# Fitting a minibinder to 5-keto-D-gluconate 5-reductase

This site on bacterial 5-keto-D-gluconate 5-reductase poses two chemical problems at once. A strand offers backbone groups that need precisely aligned hydrogen-bond partners, while the neighbouring helices present oily side chains that need shelter from water.

Target sequence: MANNHGYQFKISFMMSQEAGKVMKEQQSGGKIINIASVAGQVALRTGVVYATTKAALMQMTKVLAMEWGQYGINVNSIGPWYFKTPMTEKLLADEAYVEDILAVTPLKRIGELPELIGPVVFLSSDAGNYVTGQTLFVDGGMTIHGF

Starting minibinder, 71 residues: MIKRGFLRDKGDSVSFLDGDLSPEAKELMKIVQKSVKRELKELGIDANVDVALEKDEDDSLLSVFIKRKEN

At the outset, the binder's third strand pairs with the target strand, its Leu62, Val64 and Ile66 making backbone hydrogen bonds to target Ile35, Ile33 and Lys31. The binder's helix covers target Pro86, Met87, Leu113, Ile117 and Val121, and its first strand lies against the target helix bearing Met15 and Ala19.

All structures and binding effects described here are computed, and none is measured. Each candidate adds edits to the baseline, the best design so far, and is compared with it.

## Around the target's Met15 helix

The first candidate carries F16M, in a binder loop where Phe16 has no lasting contact with the target. Predicted binding is essentially unchanged, so the baseline stays. The new methionine reaches target Met15, but this contact between flexible side chains apparently adds little.

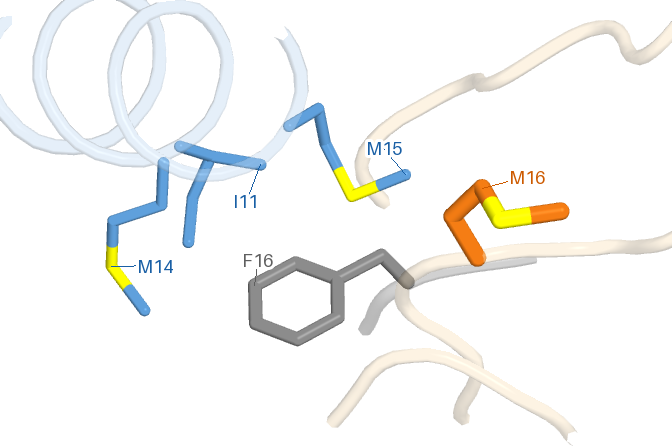
F16M near target Ile11, Met14 and Met15, with the old side chain in gray, the new one in orange and target residues in blue. Each close-up shows one of several predicted models, with close polar atoms joined by dashes; the text follows the consensus of the predictions, so the two can differ.

Next come F6L and L61I. Binder Phe6 rests on target Met15, Glu18 and Ala19, while binder Leu61 only grazes target Gln8, Ile35 and Lys54. The pair comes out level in the prediction and is not kept. Leucine covers the same residues as the ring did, suggesting that position 6 need not be aromatic. The isoleucine settles against target Gln8, and binder Ser60 gains a backbone hydrogen bond to target Lys54, without evident benefit.

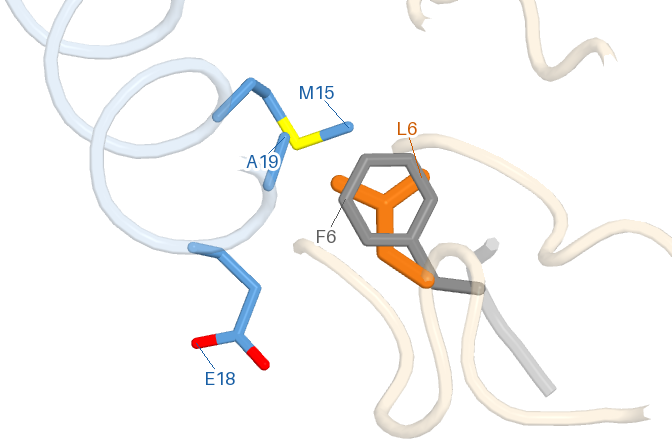
F6L beside target Met15, Glu18 and Ala19.

## The charged rim

R8A and R68L replace two binder arginines. Arg8 touches target Val22 and forms a salt bridge with target Glu25, and Arg68 forms another with target Asp126. These edits are predicted to impair binding and are dropped. The alanine holds no contact, the leucine just brushes target Ser28 and Gly29, and binder Lys67 stops packing against target Gln26. Lost charge pairing is the likely cost, though neither arginine can be singled out.

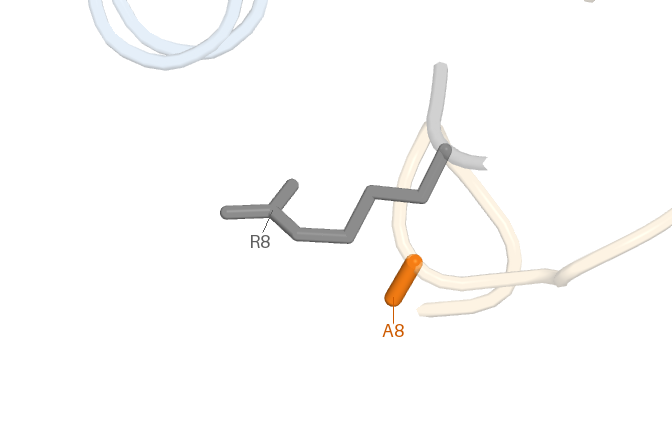
R8A, with the old binder laid onto the new pose and no target residue close enough to draw.

E54M and D58L exchange acids for hydrophobic residues. Binder Glu54 lies against target Gln8 and Ile11, whereas the binder's loop residue Asp58 has no regular partner. The modelled interaction is about as strong as before, and the baseline stands. The methionine meets target Asn4, Tyr7 and Gln8, the leucine skims target Tyr50, and binder Asp59 gains a salt bridge to target Lys54. This looks like a trade between contacts of similar worth.

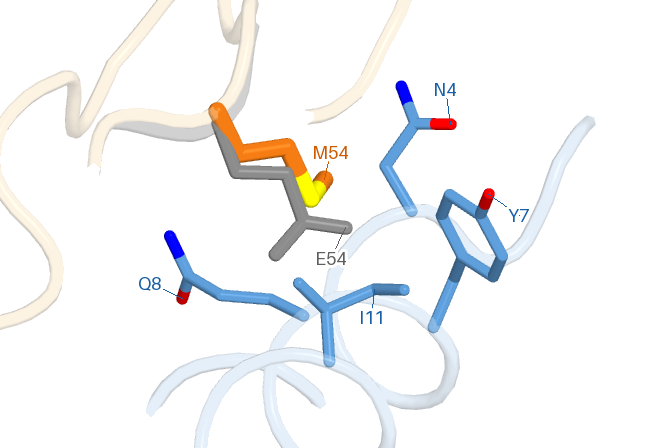
E54M with target Asn4, Tyr7, Gln8 and Ile11.

## The binder's sheet and adjoining loops

Another candidate combines L7F, L61I and I66V. Binder Leu7 touches target Ala19, binder Leu61 has only its glancing contacts, and binder Ile66 lies against target Lys31 and Ser124 while bonding to the lysine's backbone. The trio comes out ahead in the prediction and becomes the baseline.

The phenylalanine reaches target Val22 and Met23, the isoleucine sits against target Ser12 and Leu57, and the valine preserves the contacts at position 66. Better hydrophobic fit may explain the gain, helped by isoleucine's preference for strands. No single edit can take the credit, and L61I makes no clear difference when paired with F6L.

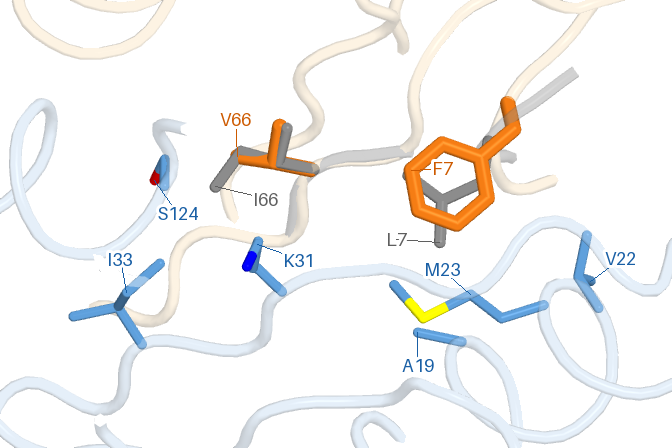
I66V and L7F among target Ala19, Val22, Met23, Lys31, Ile33 and Ser124.

F7L, L17V and D59E follow. In the new baseline, binder Phe7 covers target Val22 and Met23, binder Leu17 touches target Ile11 and Met15, and binder Asp59 meets target Tyr50. Predicted binding hardly moves, and none of the edits is retained. The restored leucine contacts target Ala19 and Val22, the shorter valine loses its partners, and the glutamate spans target Val49 and Tyr50. Either these contacts matter little or their changes cancel.

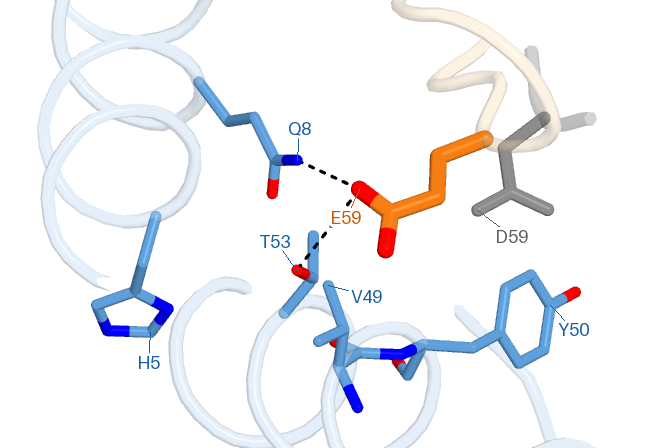
D59E with target His5, Gln8, Val49, Tyr50 and Thr53.

E57T and S63P alter binder Glu57, a loop residue without a stable contact, and Ser63, which hydrogen-bonds from the third strand to target Asn34. The modelled interaction gets weaker, so both are discarded. The threonine scarcely reaches target Asn3, and the proline makes no bond to target Asn34. Binder Leu62 also loses its backbone bond to target Ile35, although binder Asp59 gains a hydrogen bond to target Tyr50. Proline is the likelier cause, since its ring restricts the backbone and removes an amide hydrogen, both awkward within a sheet.

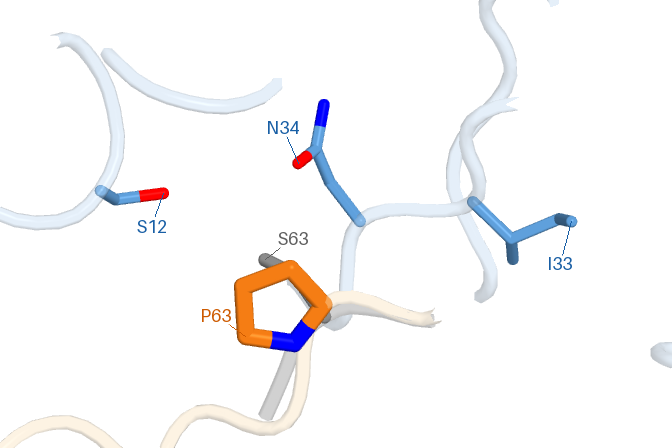
S63P beside target Ser12, Ile33 and Asn34.

F7L and L17V now appear without D59E, again changing the residues that touch target Val22 and Met23, and target Ile11 and Met15. The candidate ties with the baseline in the prediction and is set aside. The leucine touches only target Ala19 and the valine has no steady partner, while binder Asp18 and Lys67 pick up target Tyr7 and Val22, respectively. The ring at position 7 therefore seems dispensable in this setting.

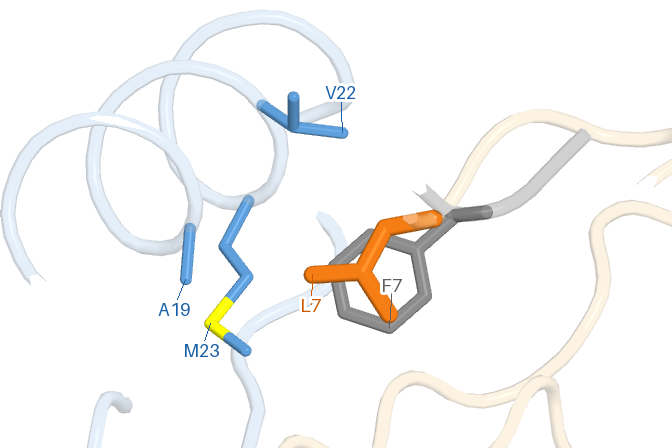
F7L facing target Ala19, Val22 and Met23.

M1K changes the binder's first residue, which lightly brushes target Ile11. No appreciable change in binding is predicted, and methionine stays. The lysine finds no lasting partner, as might be expected at a solvent-exposed chain end. Elsewhere, binder Phe16 meets target Met15 and binder Lys67 meets target Val22.

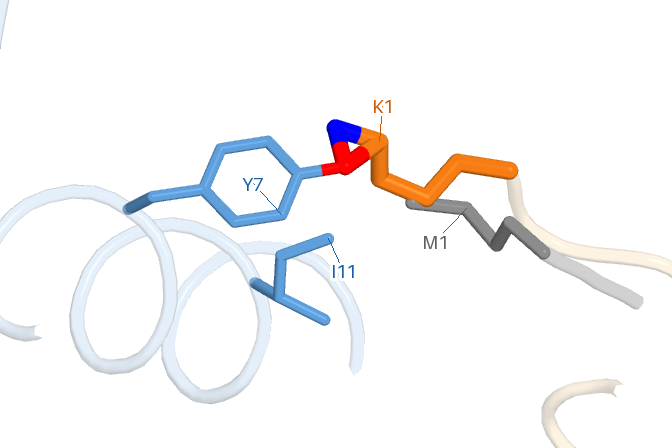
M1K near target Tyr7 and Ile11, with the old binder laid onto the new pose.

## Where helix and strand meet the target

S15I, A25W and V64W enlarge three binder side chains. Ser15 grazes target Met15, Ala25 on the helix touches target Met87, and Val64 pairs with target Ile33 while resting against target Val120. This candidate comes out far behind in the prediction and is dropped.

The isoleucine remains a marginal contact. Binder Trp25 still touches target Met87, and binder Trp64 keeps its backbone bond and adds packing against target Ile33 and Ile35. Binder Asp56 also gains a hydrogen bond to target Gln8. However, the binder helix loses the contacts of Glu24, Glu27 and Ile31 with target Met87, Pro86 and Leu113. One or both bulky rings probably prop the helix away, so that local gains cost contact across a wider surface.

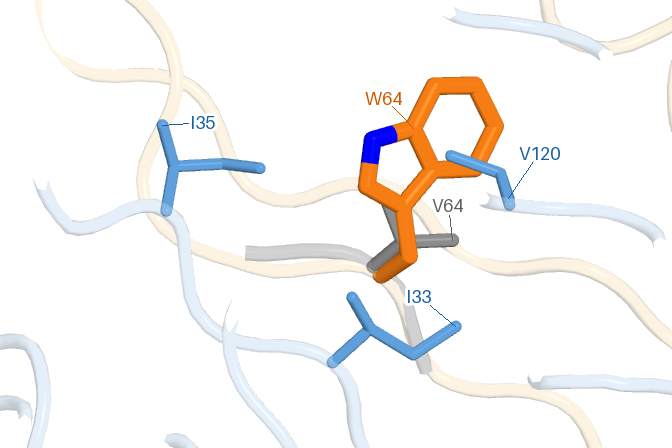
V64W with target Ile33, Ile35 and Val120.

E27I, I31V and V64A affect the same region, where binder Glu27, Ile31 and Val64 lie against target Pro86, Leu113 and Val120, respectively. Together they are predicted to impair binding, leaving the baseline in place. Both helix positions keep their partners. The alanine retains the backbone bond but no longer reaches target Val120, plausibly leaving a gap. Position 64 may suit a medium-sized side chain, although neither replacement is tested alone.

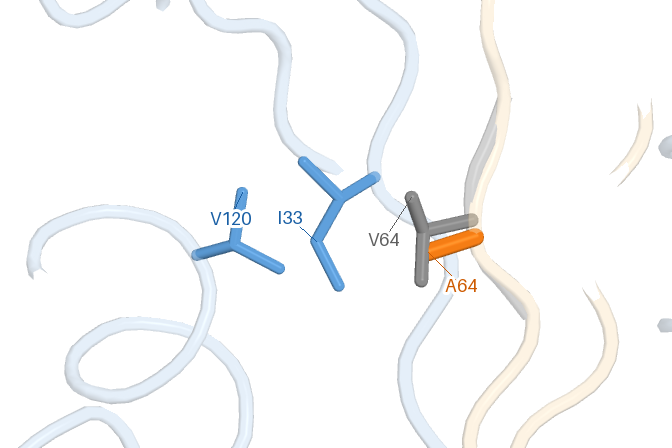
V64A with target Ile33 and Val120.

## The acidic turn and the paired strand

D56E lengthens a side chain on the binder's second strand, where Asp56 makes only faint contact with target Gln8. The modelled interaction gets stronger, and the edit joins the baseline. The glutamate lies against target Tyr7 and the binder shifts. Binder Ser60 now pairs its backbone with target Ser37, and binder Glu54 reaches target Met15, while binder Phe6 and Asp59 leave target Met15 and Tyr50. Because the charge is unchanged, the gain probably comes from the extra reach and the longer strand pairing that accompanies it.

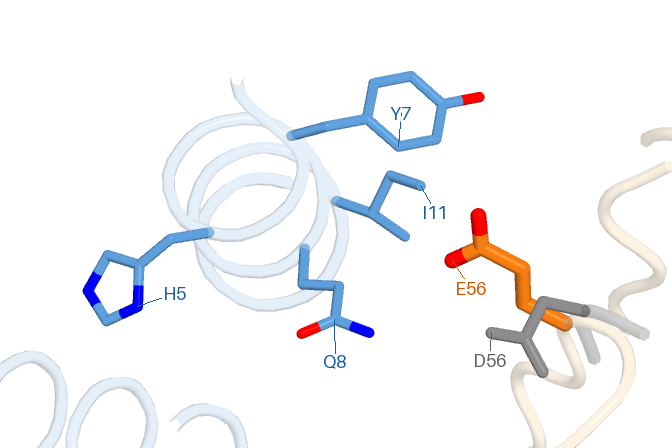
D56E among target His5, Tyr7, Gln8 and Ile11.

R4K, D59E and F65L arrive together. Binder Arg4 skims target Ile11, binder Asp59 skims target Gln8 and Gln41, and binder Phe65 sits against target Ala19 and Ile32. They are predicted to impair binding severely, and none is kept.

The lysine has no stable contact, the glutamate just reaches target Met87, and the leucine keeps the ring's partners. The binder shifts, bringing its Phe6 onto target Met15, Glu18 and Ala19, but it loses the backbone pairing with target Ser37, and its Ile2 and Glu54 leave target Tyr7 and Met15. Leucine may fill the space at position 65 too loosely, though the other edits could contribute.

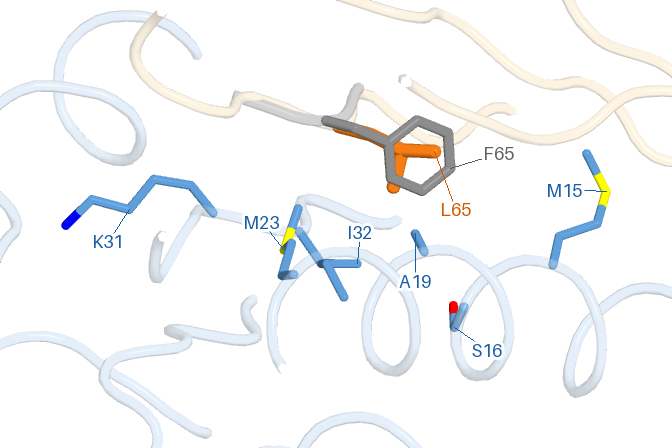
F65L surrounded by target Met15, Ser16, Ala19, Met23, Lys31 and Ile32.

## The helix face and the ends of the third strand

S35E changes a small residue on the binder helix that touches target Ile117. It comes out behind in the prediction, so serine stays. The glutamate touches the same residue, but the binder moves: its Phe6 again gains contacts, while its Ile2, Leu28 and Glu54 lose target Tyr7, Pro86 and Met15. A larger, charged group probably fits poorly against this oily surface, which offers little in return for the water it must shed.

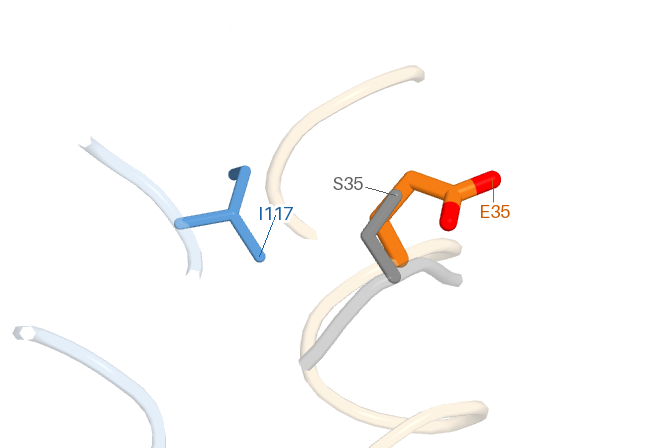
S35E next to target Ile117.

F16Y is paired with D59E. Binder Phe16 has no persistent contact, and binder Asp59 only brushes target Gln8 and Gln41. This combination is predicted to improve binding, and both edits enter the baseline.

The tyrosine still lacks a partner, but the glutamate hydrogen-bonds to target Tyr7 and the backbone of target Lys10, and lies against target Phe9 and Ile11. Binder Arg4 gains target Met14 and Met15, and binder Ala52 gains target Met15, while binder Ile2 and Leu28 lose target Tyr7 and Pro86. The contacts point toward D59E without isolating it. That edit also occurs in a neutral candidate and a much poorer one, so any benefit seems to depend on surroundings that let it reach this target loop.

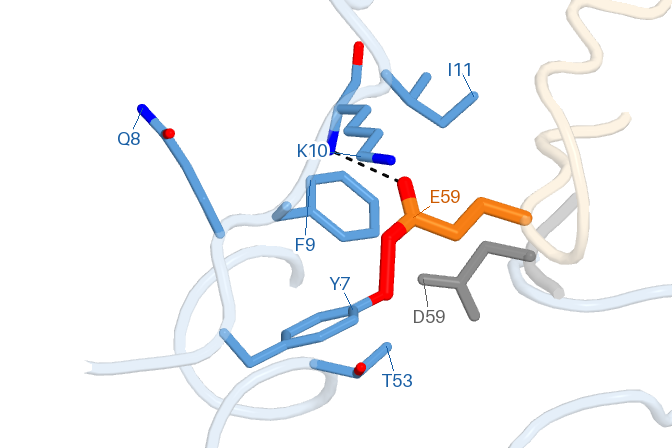
D59E with target Tyr7, Gln8, Phe9, Lys10, Ile11 and Thr53.

S35E returns alongside E39R and K67Y. Binder Ser35 and Glu39 touch target Ile117 and Val121, and binder Lys67 rests on target Met23 and hydrogen-bonds to target Gln26. The modelled interaction gets weaker, and the baseline is retained. Both helix positions keep their partners, while the tyrosine covers target Ala19, Val22 and Met23 but gives up the hydrogen bond. Binder Arg68 gains a backbone hydrogen bond to target Ser28, yet binder Val32 and Val36 lose target Ile117, and binder Arg4 loses target Met14. The looser helix contact fits the effect of S35E alone, leaving the roles of the other edits uncertain.

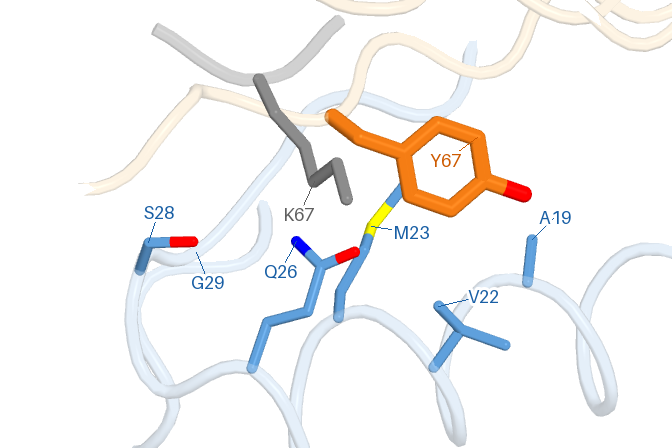
K67Y near target Ala19, Val22, Met23 and Gln26.

## The whole interface

The best design carries L7F, F16Y, D56E, D59E, L61I and I66V. It comes out far ahead of the start in the prediction, and its interface is modelled with confidence.

Final sequence: MIKRGFFRDKGDSVSYLDGDLSPEAKELMKIVQKSVKRELKELGIDANVDVALEKEEDESILSVFVKRKEN

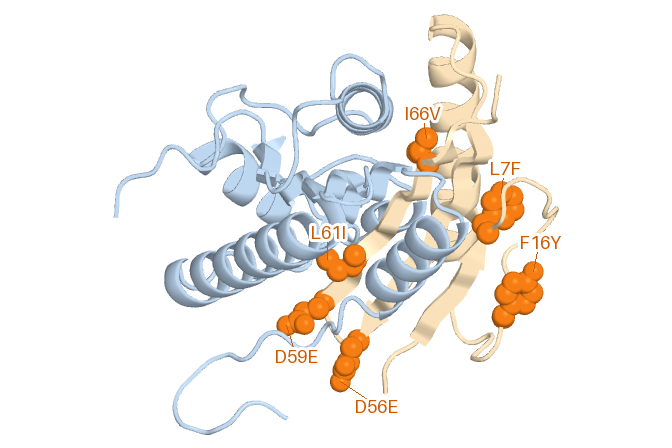
The final complex, with the target in pale blue, the binder in pale orange and side chains that differ from the start as orange spheres.

The predictions favor a continuous strand pairing, from binder Ser60, Leu62, Val64 and Val66 to target Ser37, Ile35, Ile33 and Lys31. Along the binder strand, they suggest branched hydrophobic residues at 61 and 66, a small hydrogen-bonding residue at 63, valine's size at 64 and an aromatic ring at 65, though these preferences rest on combined edits. On the binder helix, Ala25, Leu28, Ile31, Val32 and Val36 cover the hydrophobic patch, with a small, uncharged residue at 35 facing target Ile117.

At the edges, the favored binder has glutamates at 56 and 59, long enough to reach the target loop from Tyr7 to Ile11. It also keeps Lys67 for target Gln26 and Arg68 for target Asp126. Binder positions 1, 6, 7, 16 and 17 appear tolerant of the replacements tried. The predictions argue against glutamate at 35 and, less directly, against proline in the paired strand, tryptophans at 25 and 64, smaller residues at 64 or 65, and removing the arginines at 8 and 68 together.